Engineer: The target is a CsbD-like domain-containing protein from Pseudomonadota: MNKDQVKGAAKDFGGKIQEEVGKLTGSKEQQAKGLKNQAQGKVQEHVGDLEENVKDATDAVKEAMKP

The starting minibinder is: PSTEERGERFIRALRRAIRILRRNLAGSSSSADRADIRADLAELDRMRRRLIRFNLRYLRALRATAAVADSPRVRRQIAFTRRKIRELRAL

Predicted structure:
């Protein structure tokens, strides 16, 4: 698991907590911030997935090109 | 499977966040609140555009792989990645 996947997962979790607190307090603003943070976390986690996938595709090309 | 599941989940999360923020913007009477919401929407838009660029980079890598080691898996990933780019552009 790379740094982007870890950071993304942590931000997603923190955003979920923030959304739940917003629901309990009736704060539409805090709920929206929580939803934004969850989206950011999931995007960052997916960026980490893409980094791994690009590396895997590059490695596959290198392996196929070996003499 | 979990990578494809995460790919589906981020689109839904991004769409939901944008929808809720736009709704809150329309309902806000405070100029400070509206400015804050607009900043959040701008940040999500920057993330959306960055994610399109990243998916285009991955698509290029997949096409290079197909040129030297084509497979049904690589072709499915190409189709999946193209669909994600279309969905991101439509947000």
């Amino acid at each position: 698991m790379n740094k982007d996947q870890v950071k993304g997962a942590a931000k997603d979790f923190g955003g979920k907590i923030q959304e739940e607190v917003g629901k309990l307090t009736g704060s539409k603003e805090q709920q929206a911030k929580g939803l934004k943070n969850q989206a950011q976390g999931k995007v960052q986690e997916h960026v980490g997935d893409l980094e791994e996938n690009v590396k895997d595709a590059t490695d596959a090309v290198k392996e196929a090109m070996k003499p | 499977p979990s990578t494809e599941e995460r790919g589906e989940r981020f689109i839904r999360a991004l769409r939901r966040a944008i929808r809720i923020l736009r709704r809150n913007l329309a309902g806000s009477s405070s100029s400070a609140d509206r400015a804050d919401i607009r900043a959040d929407l701008a940040e999500l838009d920057r993330m959306r555009r960055r994610l399109i660029r990243f998916n285009l980079r991955y698509l290029r890598a997949l096409r290079a792989t197909a040129a030297v080691a084509d497979s049904p898996r690589v072709r499915r990933q190409i189709a999946f990645t193209r669909r994600k780019i279309r969905e991101l552009r439509a947000l």

Analyst: Every structure and binding outcome here is predicted, not measured.

Engineer: The first candidate is Glu43Trp+Ala61Ile, in the binder's second helix. Glu43 salt-bridges target Lys36 and hydrogen-bonds to Gln40, while Ala61 grazes target Ala57. What happens?

Analyst: It comes out far behind the start, which stays the reference. No reliable pose emerges. Losing the glutamate's bonds or adding bulk could be responsible.

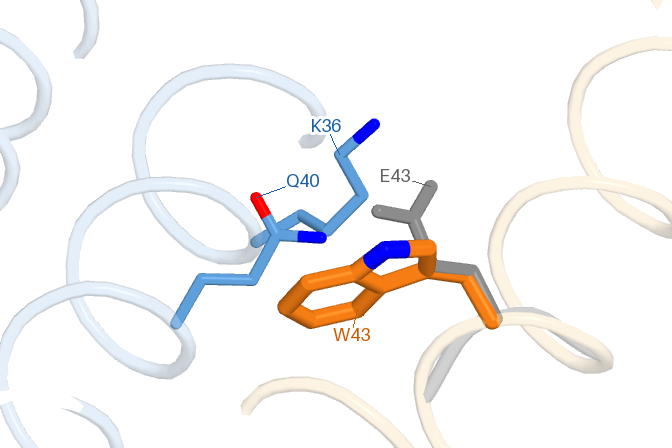
Glu43Trp is overlaid on the earlier pose near target Lys36 and Gln40, with the old side chain gray, the new orange and target residues blue. Each close-up shows one of several predicted models, with close polar atoms joined by dashes; some don't hold up in repeat predictions, and the text doesn't count them.

Engineer: What about Arg50Leu+Leu51Tyr? Arg50 just reaches target Val47, and Leu51 rests on target Val43.

Analyst: That is computed to be strongly unfavorable, again without a dependable pose. Tyrosine may crowd the valine, but neither change is isolated.

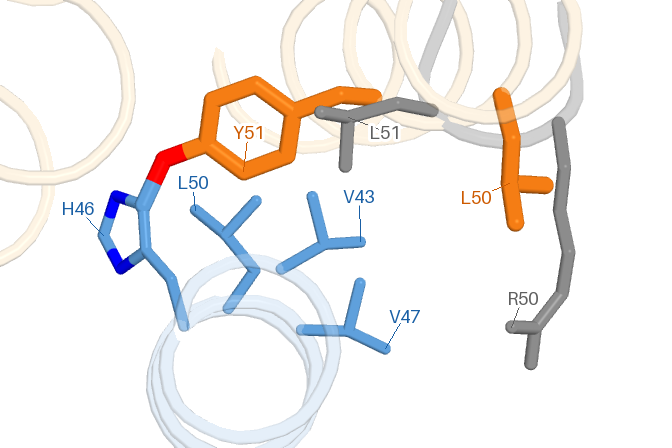
Arg50Leu+Leu51Tyr is shown with target Val43, His46, Val47 and Leu50.

Engineer: And Met47Pro+Thr65Lys? Met47 lies against target Gln40 and Val43, and Thr65 hydrogen-bonds to the backbone of target Ala57.

Analyst: It comes out far ahead in the prediction and becomes the reference. Pro47 keeps the Val43 contact, Lys65 meets target Ala60, and binder Arg50 gains a salt bridge to target Asp4. Proline usually strains a helix, so the benefit may come from a shorter side chain there or from lysine's reach.

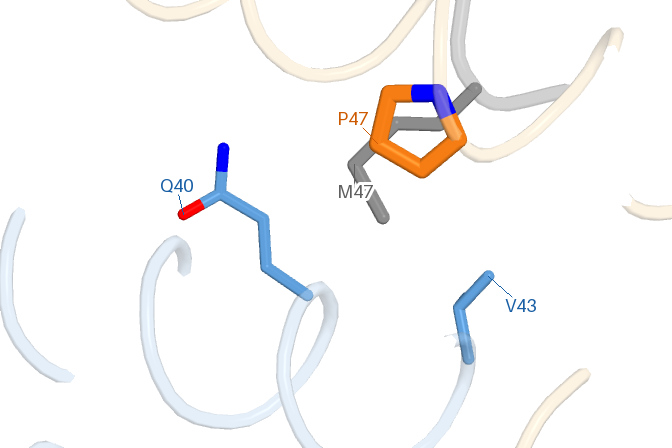
Met47Pro appears beside target Gln40 and Val43.

Engineer: How does Asp40Trp fare? Asp40 forms salt bridges with target Lys33 and Lys36.

Analyst: It falls far behind. Tryptophan covers target Glu29, Ala32 and both lysines but cannot pair with their charges, and binder Arg16 loses its bridge to target Glu19. These lysines apparently prefer an acid to a broad ring.

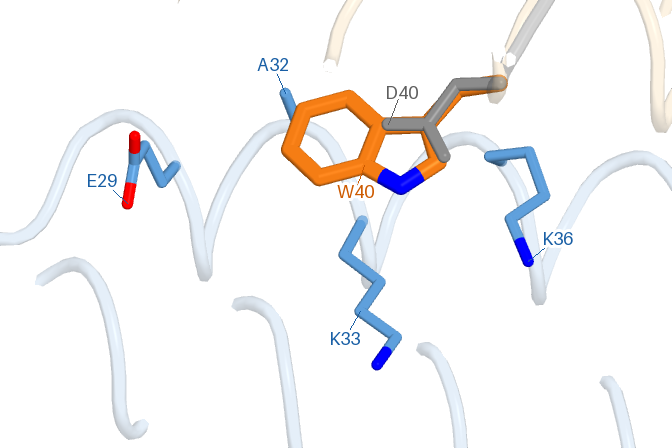
Asp40Trp is drawn with target Glu29, Ala32, Lys33 and Lys36.

Engineer: Next is Ile20Leu+Ala61Leu. Ile20, in the first helix, touches target Leu35, and Ala61 skims target Val54, Ala57 and Thr58.

Analyst: The pair is computed to be very unfavorable. Leu20 adds target Ala32 and Leu61 settles on Val54 and Ala57, but binder Pro47 leaves target Val43. The new packing may shift the helices at a cost elsewhere.

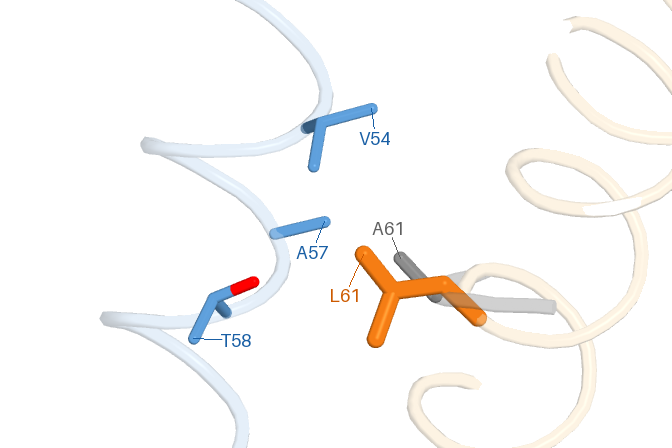
Ala61Leu faces target Val54, Ala57 and Thr58.

Engineer: What of Arg9Glu+Pro47Asp? Arg9 brushes target Lys42, and Pro47 sits on target Val43.

Analyst: This comes out ahead and is the new reference. Glu9 still hardly reaches Lys42, while Asp47 and binder Glu43 both hydrogen-bond to target Gln40. Replacing proline may relax the helix, and an acid may be more welcome near the lysine.

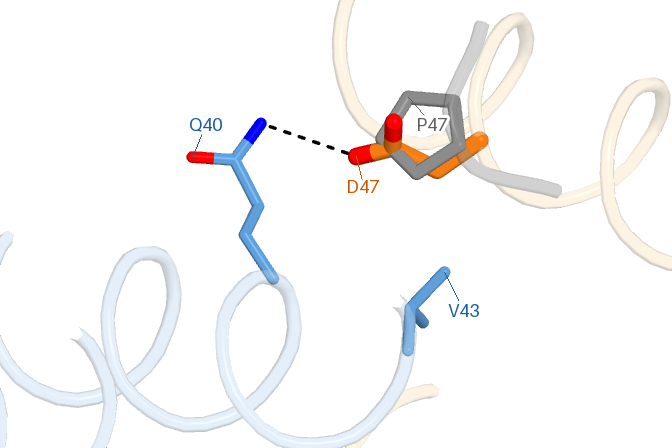
Pro47Asp is shown with target Gln40 and Val43.

Engineer: Then Glu9Gln+Ala13Tyr? Glu9 is at the fringe of target Lys42, and Ala13 contacts target Ala39 and Lys42.

Analyst: The prediction is about level, so the reference stands. Gln9 has no steady partner and Tyr13 touches the same pair as alanine, suggesting room for a ring but little reward.

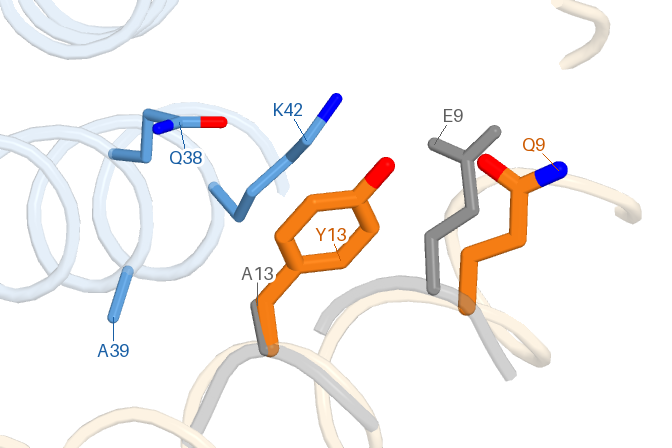
Glu9Gln+Ala13Tyr appears with target Gln38, Ala39 and Lys42.

Engineer: What does Phe10Ala do? That first-helix ring leans on target Lys42 and His46.

Analyst: It is computed to be favorable and is carried forward. Ala10 touches target Lys42 and Val43, and binder Leu51 picks up His46. A small side chain probably lets the helices nest more closely.

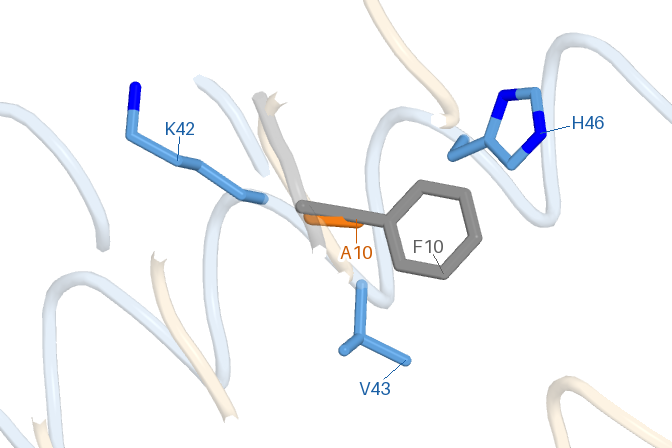
Phe10Ala is drawn beside target Lys42, Val43 and His46.

Engineer: And Ala61Val, where alanine now rests on target Val54?

Analyst: It makes no real difference and is not kept. Val61 contacts target Ala57 and Thr58 instead, seemingly an even trade.

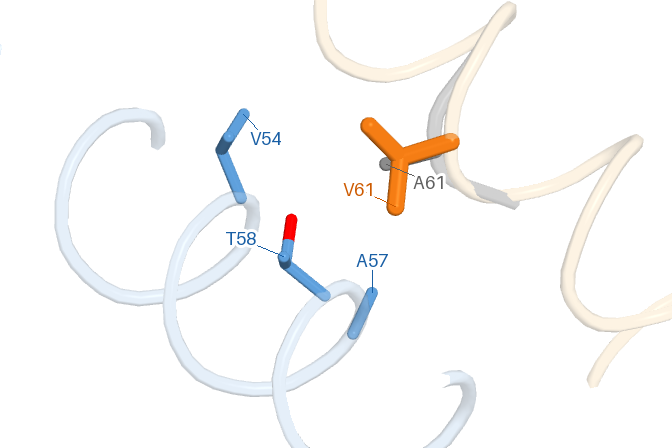
Ala61Val lies near target Val54, Ala57 and Thr58.

Engineer: How about Asp47Ala? Asp47 hydrogen-bonds to target Gln40 and touches Val43.

Analyst: They roughly tie, and aspartate stays. Alanine retains only Val43, so the hydrogen bond looks dispensable. The gain from Arg9Glu+Pro47Asp may owe more to losing proline or to position 9.

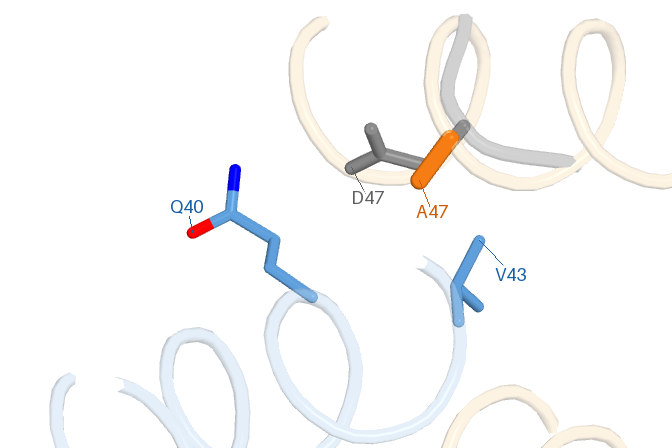
Asp47Ala is shown against target Gln40 and Val43.

Engineer: Consider Ala10Ile+Asp40Pro. Ala10 meets target Lys42 and Val43, and Asp40 bridges target Lys33 and Lys36.

Analyst: The prediction puts it far behind. Ile10 touches target Val43 and His46, Pro40 touches target Ala32 and Lys36 without either salt bridge, and binder Arg6 loses target Glu45. Lost charge pairs, helix strain and renewed bulk at position 10 could all contribute.

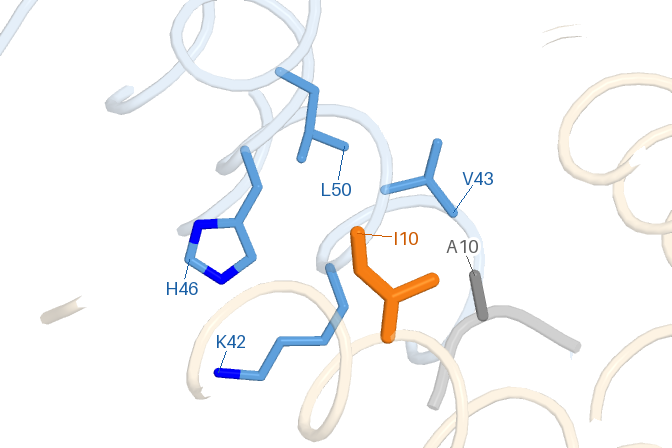
Ala10Ile appears with target Lys42, Val43, His46 and Leu50.

Engineer: What about Glu43Arg? The glutamate bonds to target Lys36 and Gln40.

Analyst: The result is essentially unchanged, and the reference holds. Arg43 gives up both bonds and sits near the like charge of target Lys33. The contacts don't explain this tolerance, but it suggests that lost bonds alone did not sink Glu43Trp+Ala61Ile.

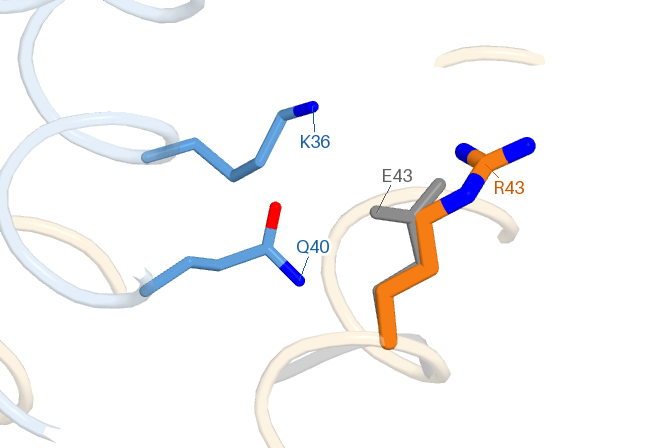
Glu43Arg is drawn with target Lys36 and Gln40.

Engineer: And Phe54Tyr? This second-helix ring lies across target Val47, Leu50 and Glu51.

Analyst: It comes out even, so phenylalanine remains. Tyrosine keeps the same partners, and its hydroxyl apparently adds little.

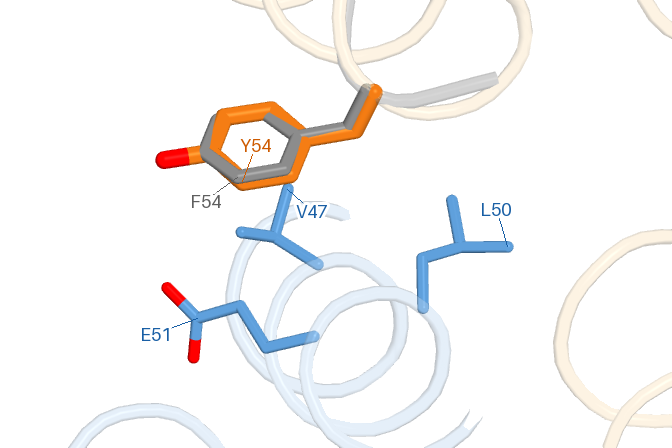
Phe54Tyr faces target Val47, Leu50 and Glu51.

Engineer: What happens with Gly7Leu? Gly7 scarcely contacts target His46.

Analyst: It is computed to be neutral and is left out. Leu7 rests on His46, and binder Thr3 gains hydrogen bonds to target His46 and Asp49. Contacts near this helix end may matter little.

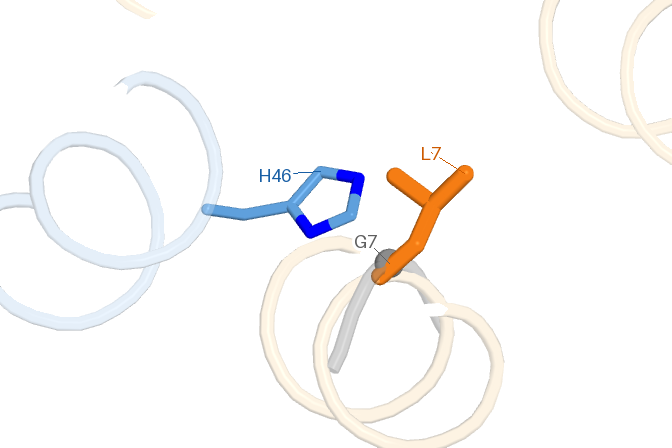
Gly7Leu is shown beside target His46.

Engineer: How does Ala17Tyr+Ala61Ile do? Ala17 touches target Leu35, and Ala61 target Val54.

Analyst: It comes out behind. Tyr17 adds target Lys36 and Ile61 adds target Ala57 and Thr58, but binder Ile20 loses Leu35 and binder Asp36 loses its bridge to target Lys33. The bulk may displace neighboring contacts, though either change could be responsible.

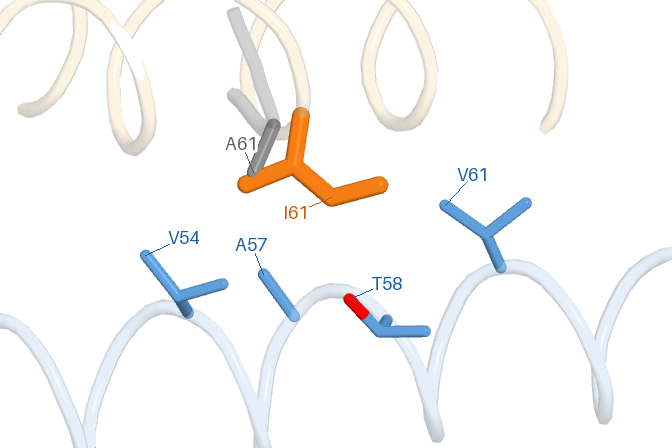
Ala61Ile appears with target Val54, Ala57, Thr58 and Val61.

Engineer: And Leu51Gln+Arg57Ile? Leu51 sits against target Val43 and His46, while Arg57 grazes target Val54.

Analyst: The prediction hardly moves, and neither is adopted. Gln51 keeps only His46, while Ile57 settles on Val54. One hydrophobic contact may offset the loss of another.

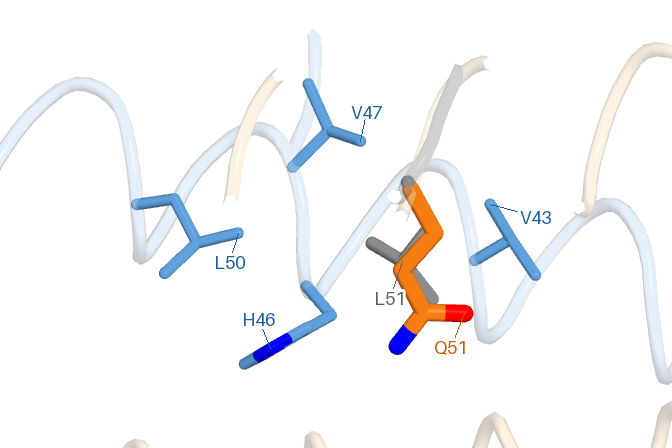
Leu51Gln is drawn with target Val43, His46, Val47 and Leu50.

Engineer: Which design is best overall?

Analyst: The one carrying Arg9Glu+Phe10Ala+Met47Asp+Thr65Lys, far ahead of the start and with a confidently predicted interface: PSTEERGEEAIRALRRAIRILRRNLAGSSSSADRADIRADLAELDRDRRRLIRFNLRYLRALRAKAAVADSPRVRRQIAFTRRKIRELRAL

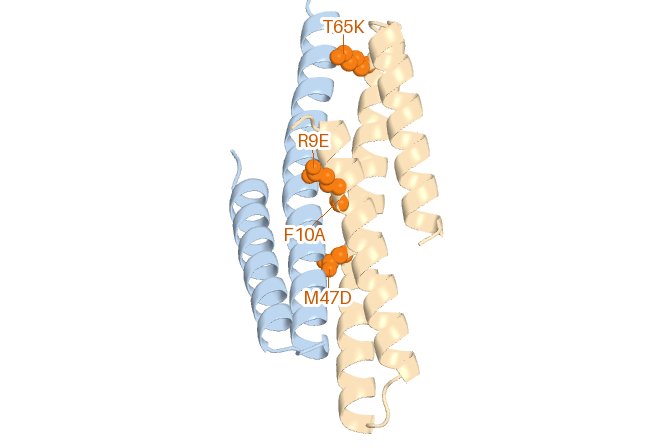
The whole complex has the target pale blue, the binder pale orange and side chains that differ from the start as orange spheres.

Engineer: What does this target want from a binder?

Analyst: The predictions favor two helices combining charge pairs with close packing. The clearest preferences are an acid at binder position 40, facing target Lys33 and Lys36, and a small residue at 10, against target Lys42 and Val43. Binder Arg6, Arg16 and Arg50 pair with target acids. Binder Ile20, Leu51, Phe54, Tyr58 and Val68 follow the target's hydrophobic stripe from Leu35 to Ala64.

Aspartate or alanine serves at binder position 47, and lysine at 65 belongs to a favorable pair. Position 43 tolerates either charge, 54 takes phenylalanine or tyrosine, and 61 takes alanine or valine. The predictions disfavor tryptophan at 40. With less certainty, since these come in pairs, they also disfavor proline there, leucine or isoleucine at 61, and large rings at 17, 43 or 51.